# An antibody Fv against an L,D-TPase catalytic domain protein

## The starting interface

The starting design is an antibody Fv whose heavy chain (HC) and light chain (LC) sit against a helix and the neighbouring strands and loops of the target, an L,D-TPase catalytic domain-containing protein from Jeotgalibacillus. All structures and binding outcomes here are computed, not measured.

Target sequence: MTLWIDVSVPKRELTLYDASEVIKRYPIAVGKMLTPTPRGNYMIVNKEENPGGPYGDMWMGLSKPHYGIHGTDNPASIGTEASQGCIRMYNEDAVELAYTVPLGTNVYIHN

Starting design: VH: QVQLVQSGPEVKKPGASVKVSCKASGYTSNDAYVSWVRQAPGQGLEWLGWINPNNGKTNYAQKFQGRVTMTTDTSTSTASMELRSLRSDDTAVYYCARDDFAILIYTRGRRYVKDIPWGQGTLVTVSS VL: DIQMTQSPVSLSASVGDRVTITCRASQSIRKFLNWYQQKPGRAPKLLIYYASLSVTGGPSRFSGRGSETEFSLTISSLQPEDFATYYCQQRYSGVWTFGQGTKLEIK

Folding the sequences together gives this model.
């Protein structure tokens, strides 16, 4: 099993892969124009259940400091460019993803 | 599969300290915590705290702040819990459990979780 | 601090019965609640994780539901091996808090 995460900023979509196989697709929010979600290759480096506030039920930190994949207290923002650069998910999706992927899981963020 | 083997039973006098060890075999995880839970005779389960074996970070239950220390030795895959200033009401079976964060499995379109391994328990008796 | 109130404290039932055990949190814990089974002299065994996720290879007759403050564990058709003590446990606050337990005895 070779789990990795694909993030399409223009589609506002996160895809969980096992090697070349799609496991699940998730709608996400991405960064605003002036606070864009950083493109590149990263990995999950930490997790926190119930981080609170705007982060909702789950936080997954990226290898780029101060950036993460997390839940939300504003589910209406999912599918939009509404964040300060982090990747927002519905809370149930963020929890499912965090319970599925190990630390060190590769995250590819692209246009 | 991870197996957790704990140290043997202890008999202590009030005011002493006890150290219980928990050795993991068969697997090392960078995404797991070791929790410690006790159970006094005829009573329910009581959590003491957890330790992250990868970075040594701890979180102790408030009731045990100042009396408990949890440590790990990565070279031997062993977690330890020390409880100080023992009282008779600290008599209990002490368990370790390994809490793997990446616990979810998909199979045939359904979601399941892996088991959480627990040690066999260590009886600590505090009596004069 | 989050308190977990489990009910009933004890329950007598017959093989084949449908049994429901409840657990109430003093504040919202979302779905960060597990259920454990414990037999005398044994370590607890995980049954349900995150309110409703079943353990792989476990019996299908156990199901969990609930969110926020109200949770239940249901055994759809009680078997002889199900006579045990059951605990709920929250992990929402970064600490673990167990309910008082429910002892399920044969009638």
């Amino acid at each position: 099993m070779t789990l990795w995460i694909d993030v399409s900023v223009p589609k506002r979509e996160l895809t969980l892969y096992d090697a070349s196989e799609v496991i699940k697709r998730y709608p996400i929010a991405v960064g605003k124009m002036l606070t864009p979600t950083p493109r590149g290759n990263y990995m999950i480096v930490n997790k926190e259940e119930n981080p609170g506030g705007p982060y909702g039920d789950m936080w997954m930190g990226l290898s780029k400091p101060h950036y993460g994949i997390h839940g939300t207290d504003n589910p209406a923002s999912i599918g939009t460019e509404a964040s300060q650069g982090c990747i927002r998910m519905y809370n149930e999706d963020a929890v499912e993803l965090a319970y599925t992927v190990p630390l060190g899981t590769n995250v590819y963020i692209h246009n | 599969q991870v197996q957790l083997v704990q140290s043997g039973p202890e008999v202590k006098k009030p005011g002493a300290s006890v150290k219980v060890s928990c050795k993991a075999s068969g697997y090392t995880s960078n995404d797991a915590y070791v929790s410690w839970v006790r159970q006094a005779p005829g009573q329910g389960l009581e959590w003491l705290g957890w330790i992250n074996p990868n970075n040594g970070k701890t979180n102790y239950a408030q009731k045990f702040q100042g009396r408990v220390t949890m440590t790990t030795d990565t070279s031997t895959s062993t977690a330890s819990m020390e409880l100080r200033s023992l009282r008779s009401d600290d008599t209990a079976v002490y368990y370790c459990a390994r809490d793997d964060f990446a616990i979810l499995i998909y199979t045939r379109g359904r979601r399941y979780v892996k088991d959480i391994p627990w040690g066999q328990g260590t009886l600590v008796t505090v009596s004069s | 601090d989050i308190q977990m109130t489990q009910s009933p404290v004890s329950l007598s039932a017959s093989v084949g019965d449908r049994v429901t055990i409840t657990c109430r949190a003093s504040q919202s814990i979302r779905k960060f609640l597990n259920w454990y089974q414990q037999k005398p002299g044994r370590a607890p065994k995980l049954l349900i994780y995150y309110a409703s996720l079943s353990v792989t290879g476990g019996p299908s007759r156990f199901s969990g539901r609930g969110s926020e403050t109200e949770f239940s564990l249901t055994i759809s058709s009680l078997q002889p091996e199900d006579f045990a003590t059951y605990y709920c446990q929250q992990r929402y606050s970064g600490v673990w808090t167990f309910g008082q337990g429910t002892k399920l005895e044969i009638k």

Numbering runs sequentially along each chain. In CDR-H3, HC Ile103 and Leu104 make backbone hydrogen bonds with target Tyr99, a helix residue also touched by HC Phe101 and LC Tyr49 and Tyr50. Salt bridges surround this centre, joining HC Asp31 to target Lys47, HC Arg111 to target Glu96, and LC Arg30, Lys31 and Arg91 to target Asp57, Glu92 and Glu49, respectively.

## The base and shoulder of CDR-H3

The first trial, HC Asp99Arg + LC Ser52Asp, replaces two residues with no steady target contact. The pair is predicted to improve binding and is kept in the working design. HC Arg99 forms a salt bridge with target Glu49, and LC Arg91 gains a hydrogen bond to target Tyr99. LC Asp52 makes no lasting contact, so reversing the charge near the glutamate is the likelier cause, though neither substitution is tested alone.

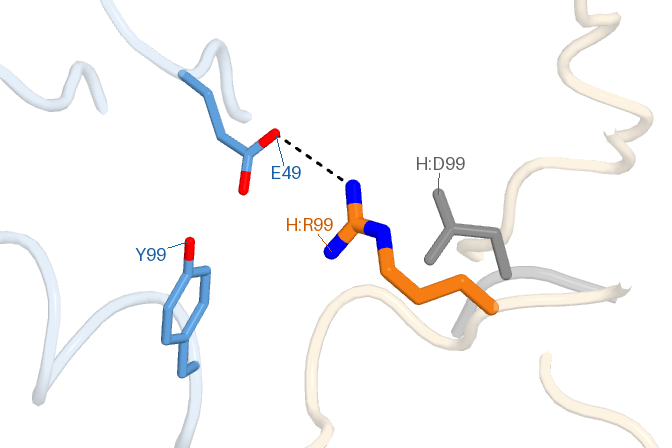
HC Asp99Arg beside target Glu49 and Tyr99, with the old side chain gray, the new one orange and target residues blue. These views use one predicted model apiece and draw its polar contacts as dashes; the text counts only contacts that most of the models share.

HC Phe101Leu alters a ring that rests against target Lys47, Glu49, Met58, Ala98 and Tyr99. Predicted affinity falls relative to the working design. Leucine no longer reaches Met58 or Ala98, suggesting that it fills this site less well in these surroundings.

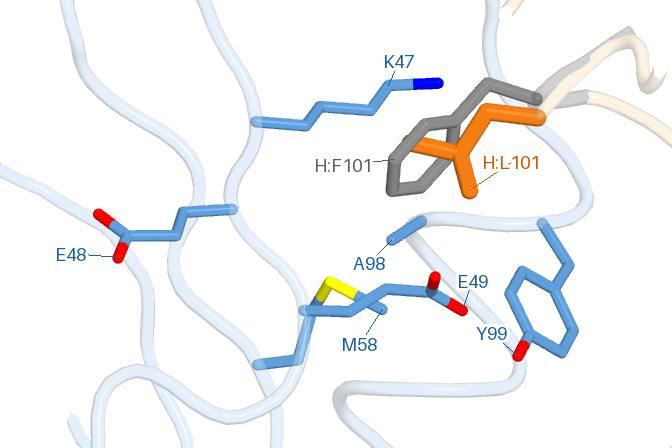
HC Phe101Leu among target Lys47, Glu49, Met58, Ala98 and Tyr99.

HC Ala102Leu + LC Tyr50Trp enlarges an alanine that grazes target Lys47 and Ala98 through Pro102, and a tyrosine lying on target Val95 and Tyr99. The variant is expected to fall far short of the working design. The leucine meets target Thr100, Val101 and Pro102, while the tryptophan leaves Tyr99 and lies along Glu92, Val95 and Glu96. Either bulky group could disturb the fit against the helix.

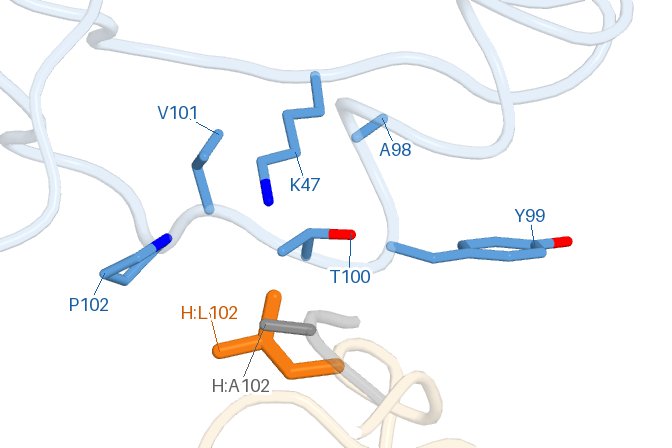
HC Ala102Leu near target Tyr99, Thr100, Val101 and Pro102.

## The helix face and CDR-L1

HC Ile103Trp + LC Phe32Arg changes one partner of target Tyr99 and a ring that contacts target Glu49 and Asp57. The pair is predicted to weaken binding. The tryptophan preserves the Tyr99 contacts, and the arginine hydrogen-bonds to target Asn50 and the Asp57 backbone. However, LC Lys31 loses its salt bridge and LC Tyr49 leaves target Tyr99, so the light chain may sit less well.

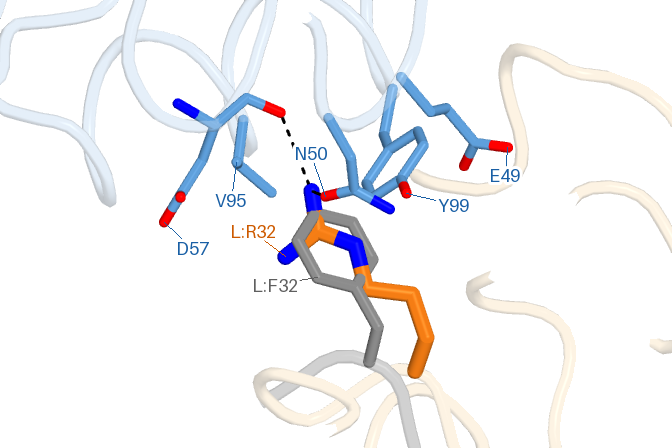
LC Phe32Arg near target Glu49, Asn50 and Asp57.

HC Tyr106Phe + LC Arg30Tyr replaces a tyrosine that touches and hydrogen-bonds to target Glu96, and the arginine paired with target Asp57. Modelled affinity drops. The phenylalanine contacts target Glu96 and Thr100, and the new tyrosine still touches Asp57. Both polar links are gone, and this trial cannot tell which matters.

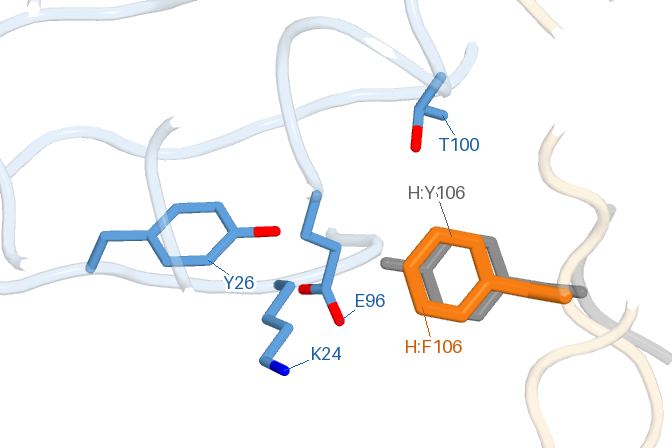
HC Tyr106Phe near target Glu96 and Thr100.

HC Tyr33Leu + LC Phe32Leu removes two rings, one brushing target Lys47 and the other covering target Glu49 and Asp57. The variant is expected to bind far less well than the working design. Each leucine makes only a glancing contact, and LC Tyr92 stops resting on target Asn50. Lost aromatic packing is a plausible cause.

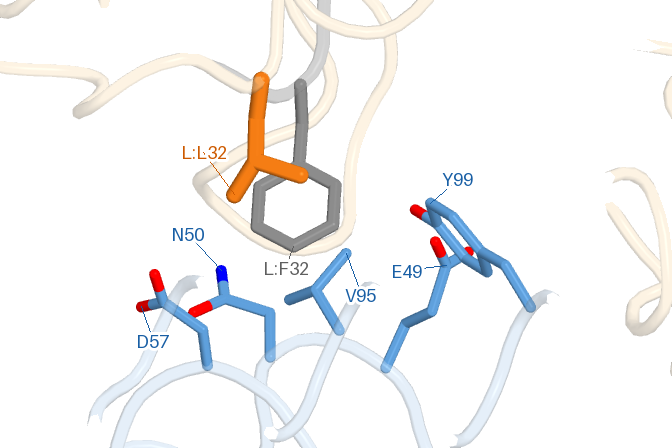
LC Phe32Leu near target Glu49, Asp57 and Tyr99.

HC Arg99Ser + Ile103Thr + Leu104Ala shortens the arginine paired with target Glu49 and changes both residues that clasp target Tyr99. These substitutions are predicted to make binding much worse. No reliable bound arrangement emerges, so new contacts cannot be described. Removing a salt bridge and central hydrophobic surface together may leave too little to anchor the loop.

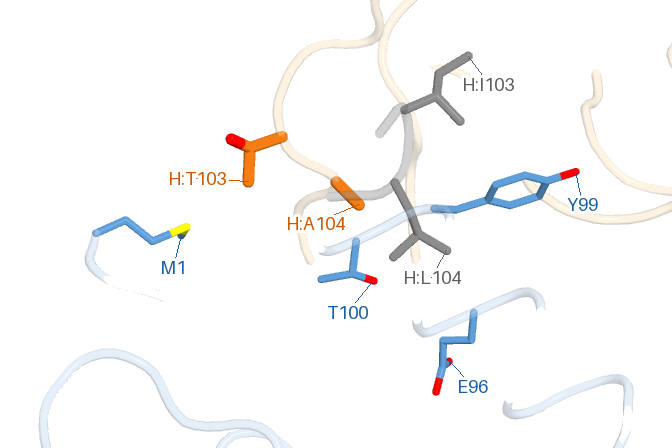
HC Leu104Ala and Ile103Thr, laid onto the working design's pose, near target Glu96, Tyr99 and Thr100.

LC Lys31Arg + Phe32Pro alters the salt-bridge partner of target Glu92 and the ring over target Glu49 and Asp57. Computed affinity declines. Arginine keeps the bridge, but proline has no steady contact, which again points to the missing ring.

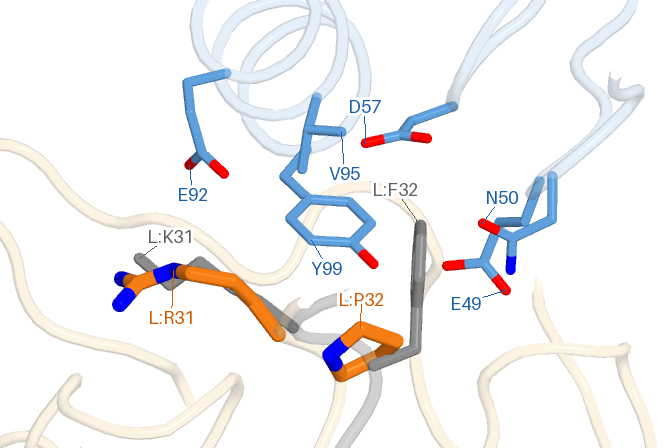
LC Phe32Pro and Lys31Arg near target Glu49, Asp57 and Glu92.

## Side chains flanking the helix

HC Phe101Trp enlarges the ring lying between target Lys47, Glu49, Met58, Ala98 and Tyr99. The variant is expected to trail the working design by a wide margin. Tryptophan adds target Glu48 and loses Ala98. That exchange hardly explains so large an effect, though the indole may be too big for the site.

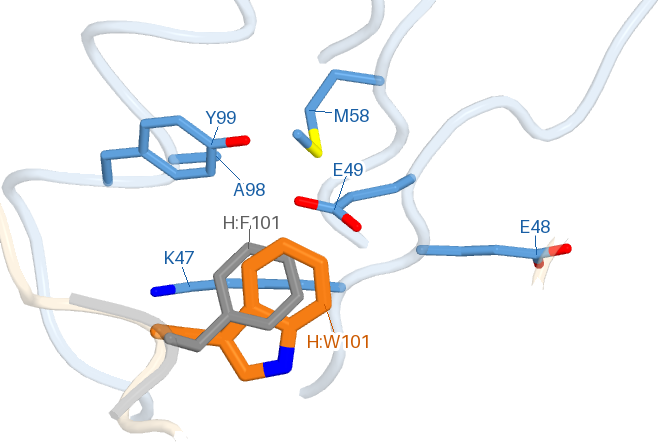
HC Phe101Trp among target Lys47, Glu48, Glu49, Met58, Ala98 and Tyr99.

HC Tyr106Lys puts a positive charge in place of the tyrosine bonded to target Glu96. It is predicted to weaken binding greatly, and no dependable pose is found. Despite the nearby glutamate, this position may need nonpolar surface more than an opposite charge.

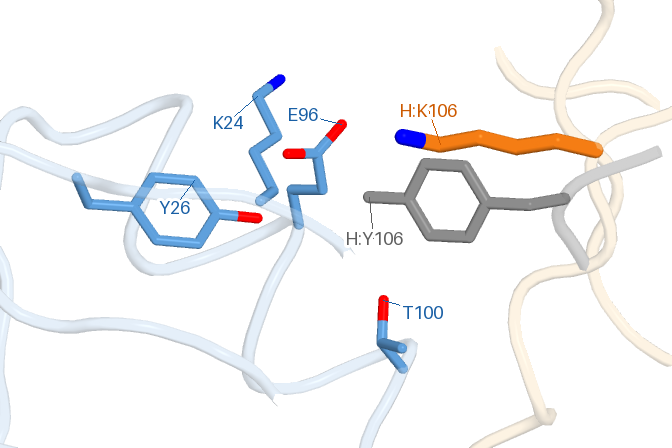
HC Tyr106Lys near target Lys24, Tyr26, Glu96 and Thr100.

HC Asn54Gln + LC Lys31Ile + LC Arg91Ile changes an asparagine without steady contacts, the lysine paired with target Glu92, and the arginine bonded to target Glu49 and Tyr99. Predicted affinity falls steeply. The glutamine reaches target Leu103, but neither isoleucine holds a contact, and LC Phe32 and Tyr92 lose packing. A general loosening of the light chain's hold is the likely reason.

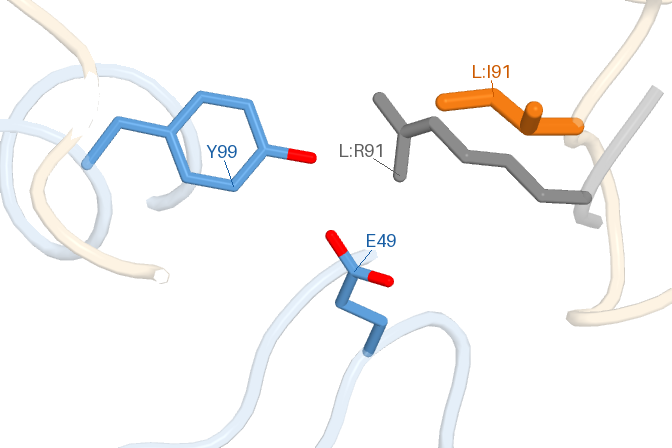
LC Arg91Ile near target Glu49 and Tyr99.

LC Tyr50Leu replaces the ring on target Val95 and Tyr99. The variant is expected to roughly equal the working design and is not adopted. Leucine keeps Tyr99 but loses Val95. New heavy-chain packing on target Ile23, Glu49 and Glu96 may offset this and other light-chain losses, including the bridge to target Glu92.

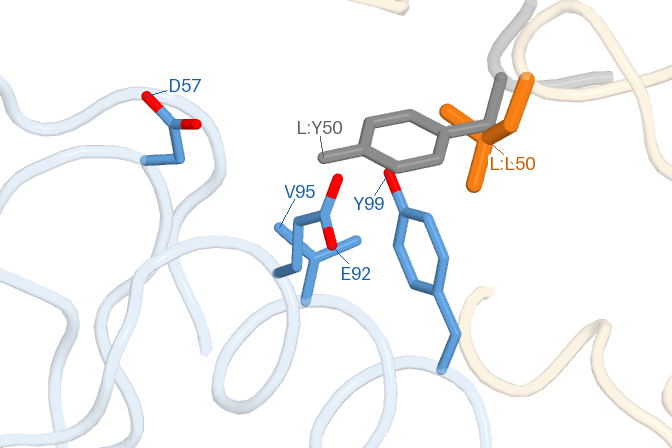
LC Tyr50Leu near target Val95 and Tyr99.

HC Tyr106Leu gives up the tyrosine's hydrogen bond to target Glu96. It is predicted to strengthen binding and joins the working design. Leucine nestles against target Ile23, Glu96 and Thr100, and HC Leu104 regains a contact with Glu96 that it had at the start. A branched hydrophobic group appears to fit between strand and helix better than a ring or a charge.

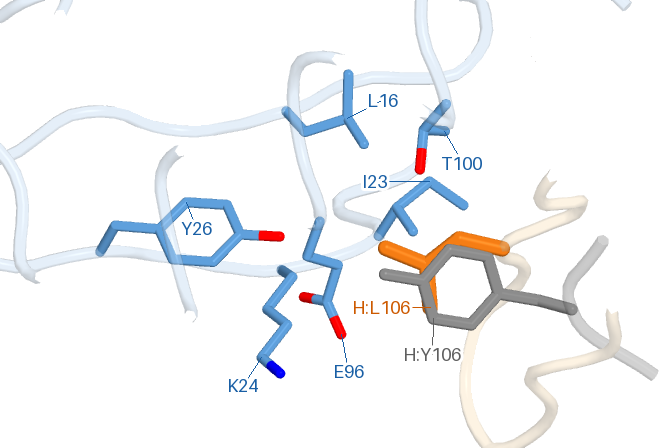
HC Tyr106Leu among target Ile23, Glu96 and Thr100.

HC Phe101Leu + HC Tyr112Thr + LC Arg91Phe changes the ring spanning target Lys47, Glu49, Met58, Ala98 and Tyr99, a tyrosine with no steady contact, and the arginine bonded to target Glu49 and Tyr99. Predicted affinity rises, and all three are kept. HC Leu101 touches only Lys47, HC Thr112 has no lasting contact, and LC Phe91 lies on Glu49. HC Ala102 also settles onto target Pro102, and LC Tyr92 gains a hydrogen bond to target Asn50. Since Phe101Leu alone was unfavorable in the earlier working design, the gain probably depends on its new surroundings. Perhaps the light-chain ring supplies packing while HC Arg99 still satisfies the glutamate's charge.

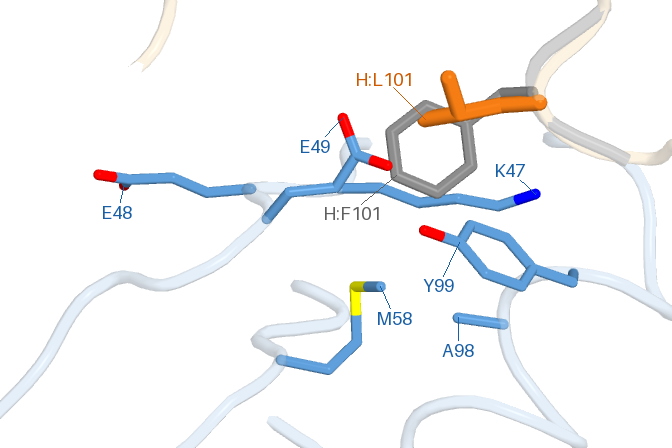
HC Phe101Leu among target Lys47, Glu49, Met58, Ala98 and Tyr99.

## The interface as a whole

The best design carries HC Asp99Arg + Phe101Leu + Tyr106Leu + Tyr112Thr and LC Ser52Asp + Arg91Phe. It is predicted to bind far better than the starting design, with a confidently modelled interface.

Final design: VH: QVQLVQSGPEVKKPGASVKVSCKASGYTSNDAYVSWVRQAPGQGLEWLGWINPNNGKTNYAQKFQGRVTMTTDTSTSTASMELRSLRSDDTAVYYCARRDLAILILTRGRRTVKDIPWGQGTLVTVSS VL: DIQMTQSPVSLSASVGDRVTITCRASQSIRKFLNWYQQKPGRAPKLLIYYADLSVTGGPSRFSGRGSETEFSLTISSLQPEDFATYYCQQFYSGVWTFGQGTKLEIK

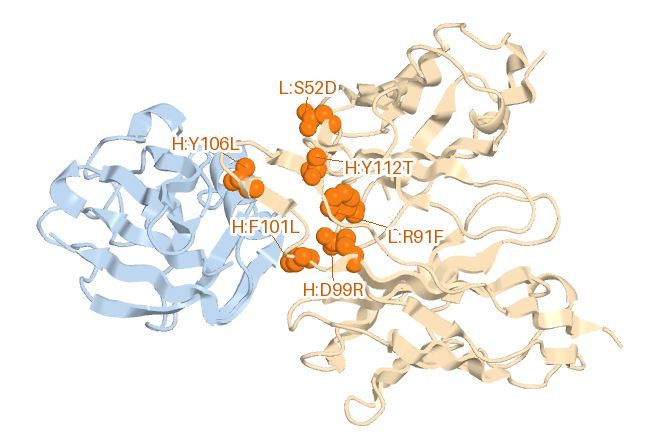
The final complex, with the target pale blue, the binder pale orange and side chains that differ from the start as orange spheres.

The predictions favor a hydrophobic centre on target Tyr99, with HC Ile103 and Leu104 supplying packing and backbone hydrogen bonds, and HC Leu106 reaching target Ile23 and Thr100. Around it, the favored designs pair HC Arg99, HC Arg111, LC Arg30 and LC Lys31 with target Glu49, Glu96, Asp57 and Glu92, respectively, and HC Asp31 with target Lys47. They also keep a ring at LC 32, although every replacement there came with another substitution. LC 50 tolerates leucine, while leucine at HC 101 and phenylalanine at LC 91 are supported only in combination with each other and HC Thr112.

The predictions argue against tryptophan at HC 101, lysine at HC 106, enlarging HC 102 and LC 50 together, and stripping several anchoring side chains at once.